# Side-chain replacements in a minibinder against Cellvibrio acyl carrier protein

The target was the acyl carrier protein of Cellvibrio.

Target sequence: MIHTRDSLLTRIADILQEQFDVEPGSITLDSRLREDLDIDSIDAVNLMIELKSITAKQITLENFHQVKTIGDLIDAILAFLSQENAQGQAAH

Starting binder sequence: SSEEEAKREVRSLLKIYRDLARKEPDLSPEEEAELEATKERLYRVLKDNGFSDADVDRIVRFVA

In silico complex, binder last:
Amino acid sequence: MIHTRDSLLTRIADILQEQFDVEPGSITLDSRLREDLDIDSIDAVNLMIELKSITAKQITLENFHQVKTIGDLIDAILAFLSQENAQGQAAH
Amino acid sequence: SSEEEAKREVRSLLKIYRDLARKEPDLSPEEEAELEATKERLYRVLKDNGFSDADVDRIVRFVA
Repeated sequence: MIHTRDSLLTRIADILQEQFDVEPGSITLDSRLREDLDIDSIDAVNLMIELKSITAKQITLENFHQVKTIGDLIDAILAFLSQENAQGQAAH
Repeated sequence: SSEEEAKREVRSLLKIYRDLARKEPDLSPEEEAELEATKERLYRVLKDNGFSDADVDRIVRFVA
């Protein structure tokens, strides 16, 4: 399943390890992107771009501004995807 | 791949943009031109990846 919490965690962990050199043992739902994983603002934007590329969905930065942990990020993605499915709101 | 090249370009442009934006207002004329060119390139690349003008504005403010 592409859009479960578990599958998203797996994909995010892969990106963090491969592109941002994050240690796999430090990657949990409670891990804070900035404080725990040392993801700065540029890294956060690039992570969001990677997630758009993978999900084929547009993730707005307005929601990302409120994201602190990996769990927050996953919840924001799932909420966005749930809204898209329920209302068929795709990009033009 | 060209998609991976585009992603690497965005990362590079954001770094350049952040470094220049943090020097304002102490930019030389050459640095001001570079800042504007970098911002225009970011707009184009990010819009090609589905970001709106408003999203790009938020991105450049977020990284500065």

All structures and outcomes described here were computed, and none was measured by experiment.

## Trial 1: E3A/K15I

When it came to E3A/K15I, predicted binding stayed about where it was. Both replacements lay in the binder's first helix. E3 had hydrogen-bonded to target S53, which alanine could not do, and K15 had rested against target I42, which isoleucine only grazed. Binder K7 also lost its packing against target E50. These contacts seemed to contribute little, and the starting design remained the template, the best design so far and the basis for the next trial.

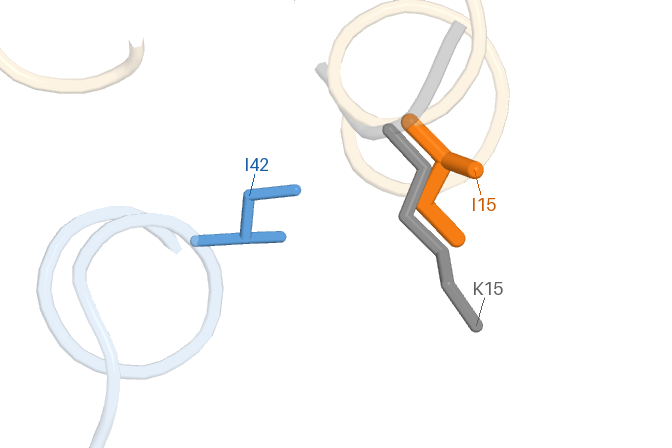
K15I beside target I42, with the old side chain in gray, the new one in orange and the target in blue. Here and below, any dashes link polar atoms that lie close in one sampled model; some don't hold up in repeat predictions, and the text doesn't count them.

## Trial 2: G50L/V63Y

G50L/V63Y, applied to the template, yielded a binder predicted to be looser, and was dropped. Binder G50, in a loop, had made a backbone hydrogen bond to target K52, while V63, in the third helix, had lain against target I42. The variant could not be placed reliably on the target. Leucine may have strained a loop suited to glycine, or tyrosine may have been too large, but the pair did not separate these possibilities.

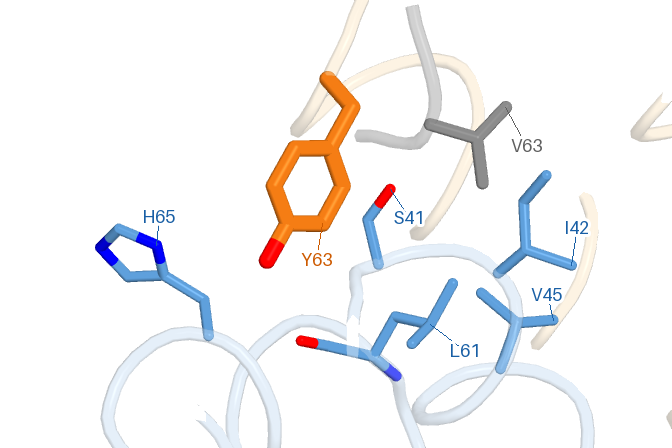
V63Y, with the variant laid onto the earlier design's pose, near target S41, I42, V45, L61 and H65.

## Trial 3: V63Y

Introduced alone, V63Y compromised the predicted affinity and was not kept. Again no dependable bound arrangement emerged, so this replacement could do harm without G50L. The compact valine had met target I42 in a simple aliphatic contact, and a long, rigid phenolic side chain probably did not fit the same space.

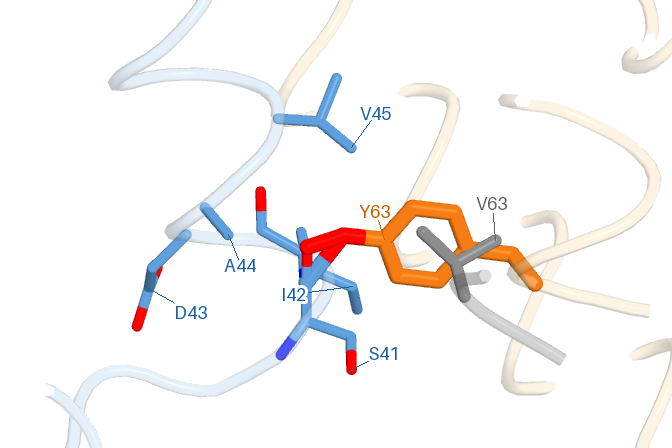
V63Y with target residues S41 through V45.

## Trial 4: S12R

The affinity prediction for S12R came back essentially flat. Neither serine nor arginine at this first-helix position held a lasting contact with the target, which probably explained the tolerance for added size and charge. Elsewhere, binder E3 lost its hydrogen bond to target S53 and binder F51 its contact with target K52, at no evident cost. The template was unchanged.

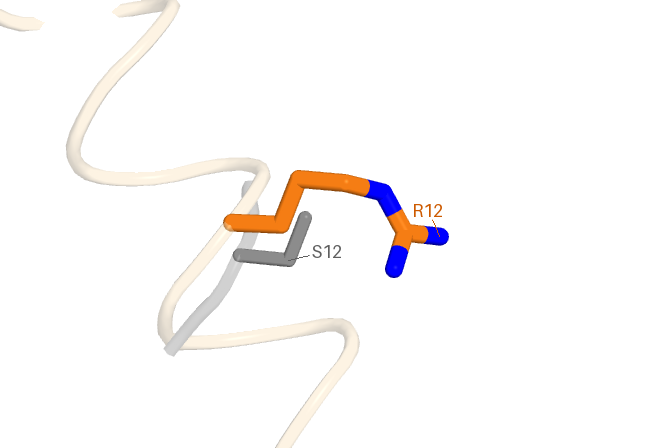
S12R, with no target residue close enough to be drawn.

## Trial 5: R18Y

The call for R18Y was that predicted binding went down. In the binder's first helix, R18 had done two jobs, forming a salt bridge with target D40 and leaning on target I42. Arginine suits such neighbours because it carries a positive charge at the end of a flexible hydrocarbon stem. Tyrosine offered neither charge nor flexibility, a plausible reason why the variant found no well-defined placement. R18 was retained.

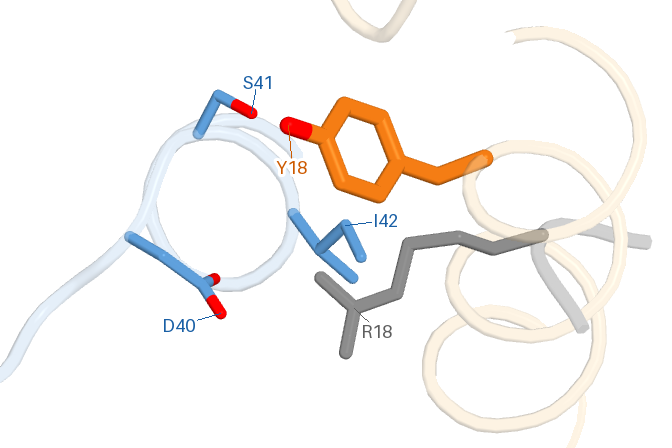
R18Y with target D40, S41 and I42.

## Trial 6: K7E/R18H

Under K7E/R18H, modelled binding was worse, and the template stood. Binder K7, in the first helix, had lain along target I49 and E50, forming a salt bridge with E50 and a hydrogen bond with S53. Glutamate would be expected to repel E50, while the short, mostly neutral histidine would poorly replace binder R18 opposite target D40. The variant's bound position was uncertain, and the loss could not be assigned to either replacement alone.

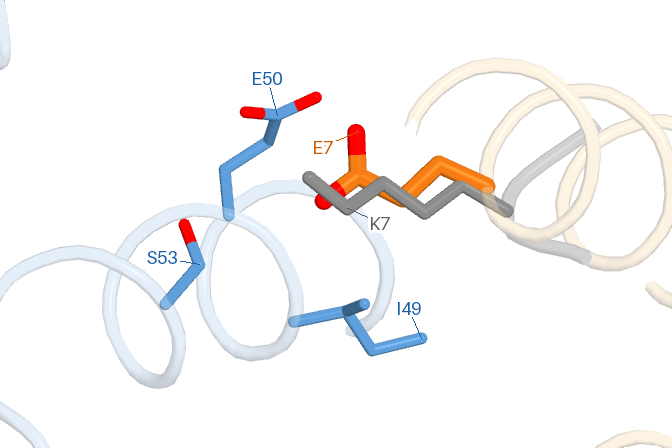
K7E with target I49, E50 and S53.

## Trial 7: R58E

As for R58E, computed binding remained much as before, and the replacement was not adopted. In the binder's third helix, glutamate lay against target L61 as arginine had, but brought its negative charge near target E62. Meanwhile binder F51 gained contact with target Q58, binder F62 reached target L61, and binder E4 no longer sat near the like charge of target E50. The gains and the new repulsion may have cancelled.

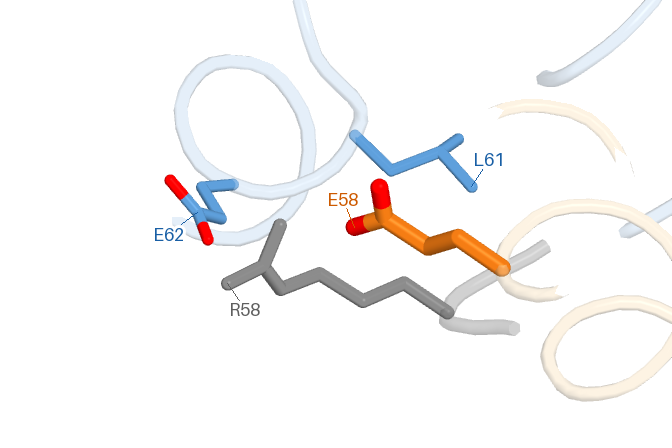
R58E with target L61 and E62.

## Trial 8: R11K/F62Y

Applying R11K/F62Y yielded a binder predicted to be roughly equivalent to the template, which stayed in place. R11, in the binder's first helix, had packed against target N46, whereas lysine only brushed target Q19 and N46. In the third helix, binder F62 had covered target S41, A44 and V45, and tyrosine kept S41 and V45 while exchanging A44 for L61. Both replacements preserved the general character of the side chain, consistent with the small net effect.

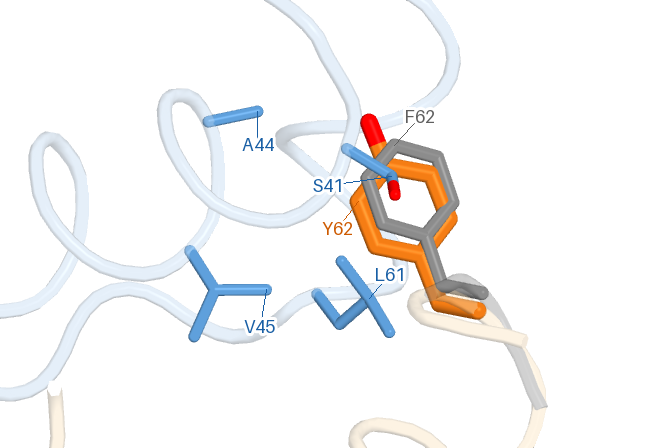
F62Y with target S41, A44, V45 and L61.

## Trial 9: F51L/F62Q

Introduced together, F51L/F62Q gave a poorer predicted affinity and were discarded. The binder's loop residue F51 had nestled against target M48, I49 and K52, and binder F62 against target S41, A44 and V45. Without the two rings, no trustworthy complex was obtained. A smaller leucine and a polar glutamine plausibly left too little nonpolar surface for these patches, although their separate effects were unknown.

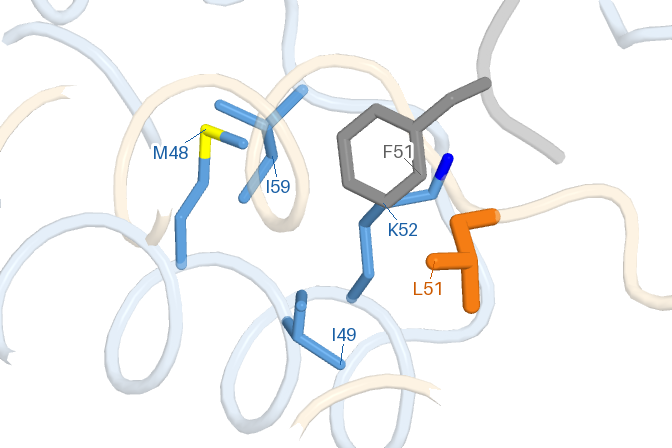
F51L, with the variant laid onto the earlier design's pose, near target M48, I49, K52 and I59.

## Trial 10: V63M

V63M registered a fall in expected affinity, so valine stayed. The contact of binder V63 with target I42 gave way to an uncertain binding arrangement, as it had with tyrosine. Methionine is nonpolar and flexible, so hydrophobicity alone appeared insufficient. The two replacements together suggested that this position needed a short, compact side chain.

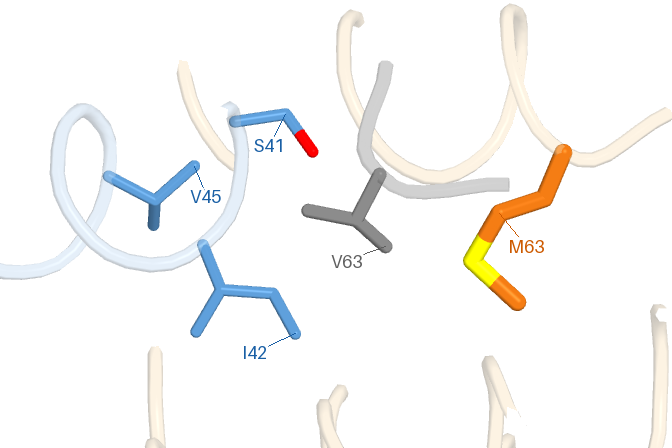
V63M, with the variant laid onto the earlier design's pose, near target S41, I42 and V45.

## Trial 11: R11E

For R11E, the prediction was that binding held about level. This first-helix position traded its contact with target N46 for one with I42 and placed a negative charge near target D43. Binder F51 gained contact with target L61, while binder E3 lost its hydrogen bond to target S53 and binder K7 its packing against target E50. Tolerance of a charge reversal suggested that the positive charge was dispensable in this setting. The template kept R11.

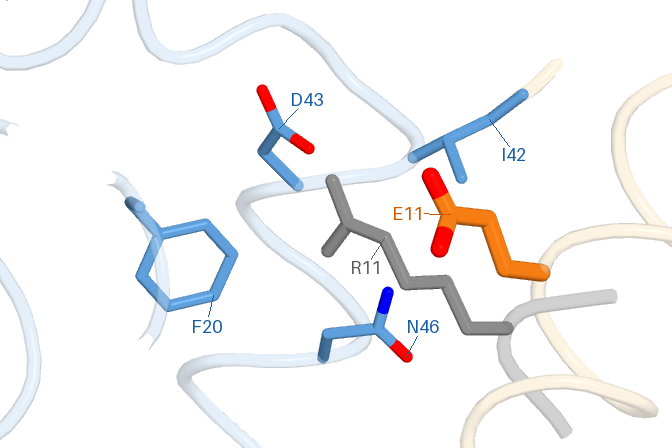
R11E with target F20, I42, D43 and N46.

## Trial 12: V10T/E40A

Under V10T/E40A, predicted binding was better, and the variant became the template. V10, in the binder's first helix, had pressed against target I49, whereas the similarly shaped but more polar threonine only skimmed target N46 and I49. Binder position 40, in the second helix, made no persistent target contact before or after.

Binder F51 shifted from target K52 to Q58, binder E4 moved clear of target E50, and binder E3 lost its hydrogen bond to target S53. These changes did not clearly explain the gain. Removing a negative charge may have helped against an acidic target, but neither replacement was tested alone.

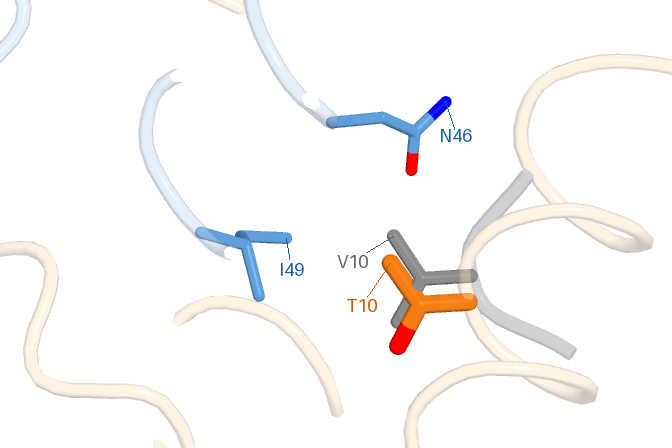
V10T with target N46 and I49.

## Trial 13: D55E

When it came to D55E, modelled binding got worse, and aspartate was retained. D55, in the binder's third helix, had made only glancing contact with target T60. Glutamate, one methylene longer, reached target Q58, packing against it and forming a hydrogen bond. The contacts did not account for the decline, a reminder that an added hydrogen bond need not improve a design.

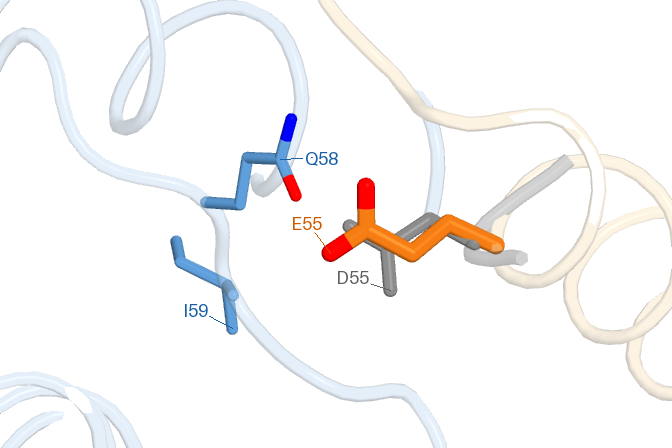
D55E, with the old binder laid onto the new pose, near target Q58 and I59.

## Trial 14: R18W

R18W, applied to the template, yielded a binder predicted to be far looser, and was rejected. Binder R18 had still paired with target D40 and rested on target I42, but the tryptophan variant had no credible placement. Its broad ring could offer nonpolar surface but no countercharge. As with tyrosine, and in keeping with the histidine variant, a ring seemed a poor substitute for a long, flexible cation.

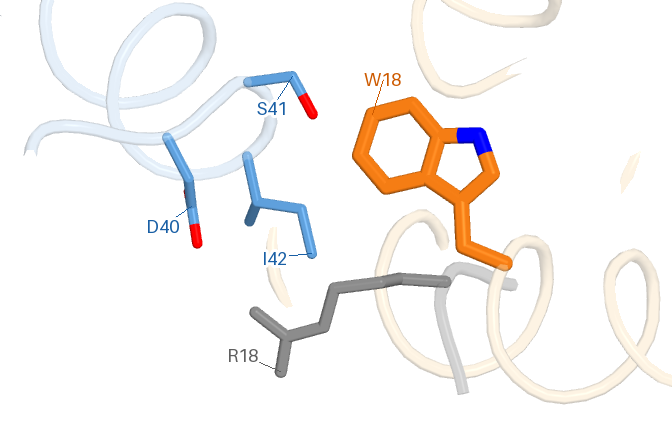
R18W with target D40, S41 and I42.

## Trial 15: R58E

Introduced into the template carrying V10T/E40A, R58E gave a greatly improved predicted affinity and was carried forward. Here binder R58 had scarcely reached target L61, whereas glutamate packed against it. Binder I59 also gained contact with L61, and binder F51 with target T60, suggesting that the third helix and the preceding loop sat more closely on the target.

The same replacement had made little difference in trial 7, where arginine already packed against L61 and glutamate came near target E62. That like-charge approach did not appear this time. The value of the replacement thus seemed to depend on how the rest of the binder was seated.

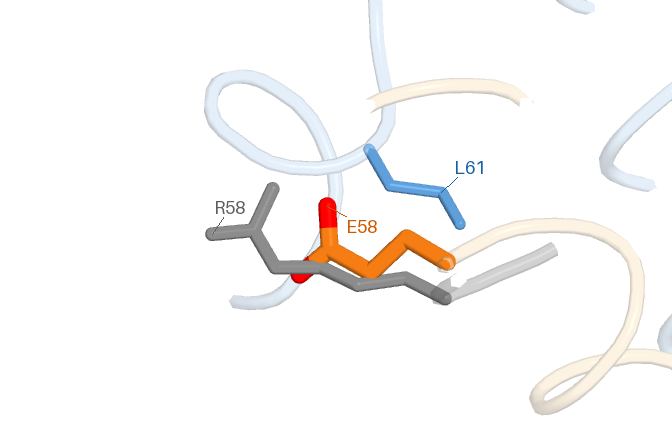
R58E with target L61.

## Trial 16: E5R/F62M

The affinity prediction for E5R/F62M came back higher, and both replacements entered the template. Binder F62 had spread over target S41, A44, V45 and L61. Methionine kept only S41, but added a backbone hydrogen bond to it. Binder D55 also moved from target T60 to L61, packing against it and hydrogen-bonding to its backbone.

A flexible methionine may have let the third helix settle differently. Position 5, in the binder's first helix, had no stable target contact in either form, though its new positive charge could have attracted the acidic target from a distance. Neither replacement could be credited separately.

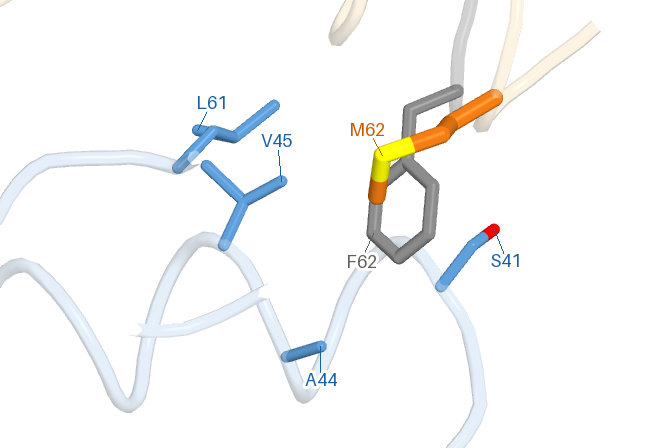
F62M with target S41, A44, V45 and L61.

## Trial 17: K7L/D55E

The call for K7L/D55E was that computed binding went down, leaving the template as it was. Leucine at binder position 7 lay against target I49 and E50 but gave up lysine's salt bridge to E50. Binder E55 kept the contacts with target L61, adding packing against T60 and a salt bridge to K52. Among other shifts, binder F51 moved from target Q58 to K52, and binder I59 lost target L61. The lost salt bridge may have mattered, but D55E alone had already been unfavourable on an earlier template, so the effect of K7L remained unresolved.

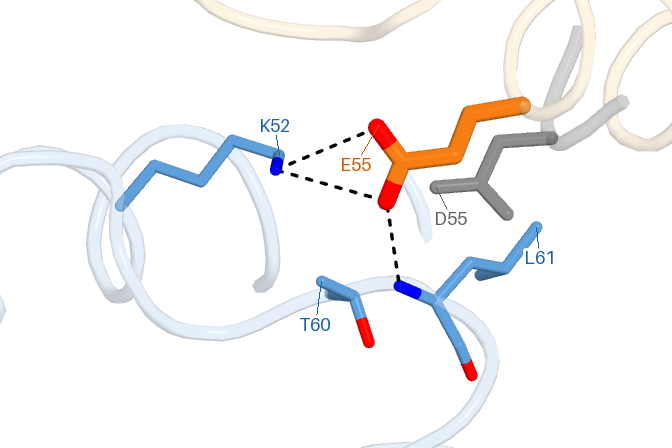
D55E with target K52, T60 and L61.

## The design with E5R/V10T/E40A/R58E/F62M

The best design was that of trial 16. It was predicted to bind far better than the starting binder, and its interface was modelled with confidence.

Final binder sequence: SSEERAKRETRSLLKIYRDLARKEPDLSPEEEAELEATKARLYRVLKDNGFSDADVDEIVRMVA

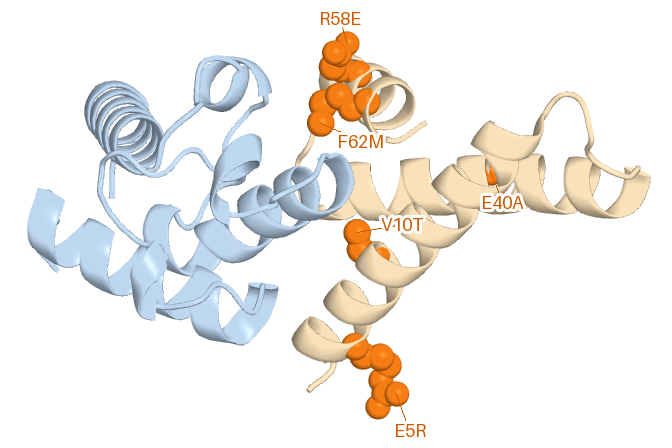
The whole final complex, with the target in pale blue, the binder in pale orange and the side chains that differ from the start as orange spheres.

## What the predictions favoured

The predictions favoured nonpolar cover for the target's I42, V45, M48, I49 and L61. Binder L14, F51, I59 and V63 supplied much of it, although L14 and I59 were never varied and F51 was changed only in a pair. Position 63 did best with compact valine. Position 62 accepted an aromatic ring or methionine, and the best design placed M62 against target S41.

Around this core, the favoured binder had long, positive side chains in its first helix. K7 and the more tolerant R11 formed salt bridges with target E50, and R18 lay against target I42, although its earlier bridge to D40 was not seen in the final model. Binder N49 made a backbone hydrogen bond to target K52. Beside target L61, the predictions preferred the short aspartate at binder position 55 and, once V10T/E40A was present, glutamate at 58.

The changes to avoid were rings at binder position 18, larger side chains at 63 and glutamate at 55. On the weaker evidence of paired replacements, the predictions also argued against removing the positive charge at 7 or giving up the rings at 51 and 62 together.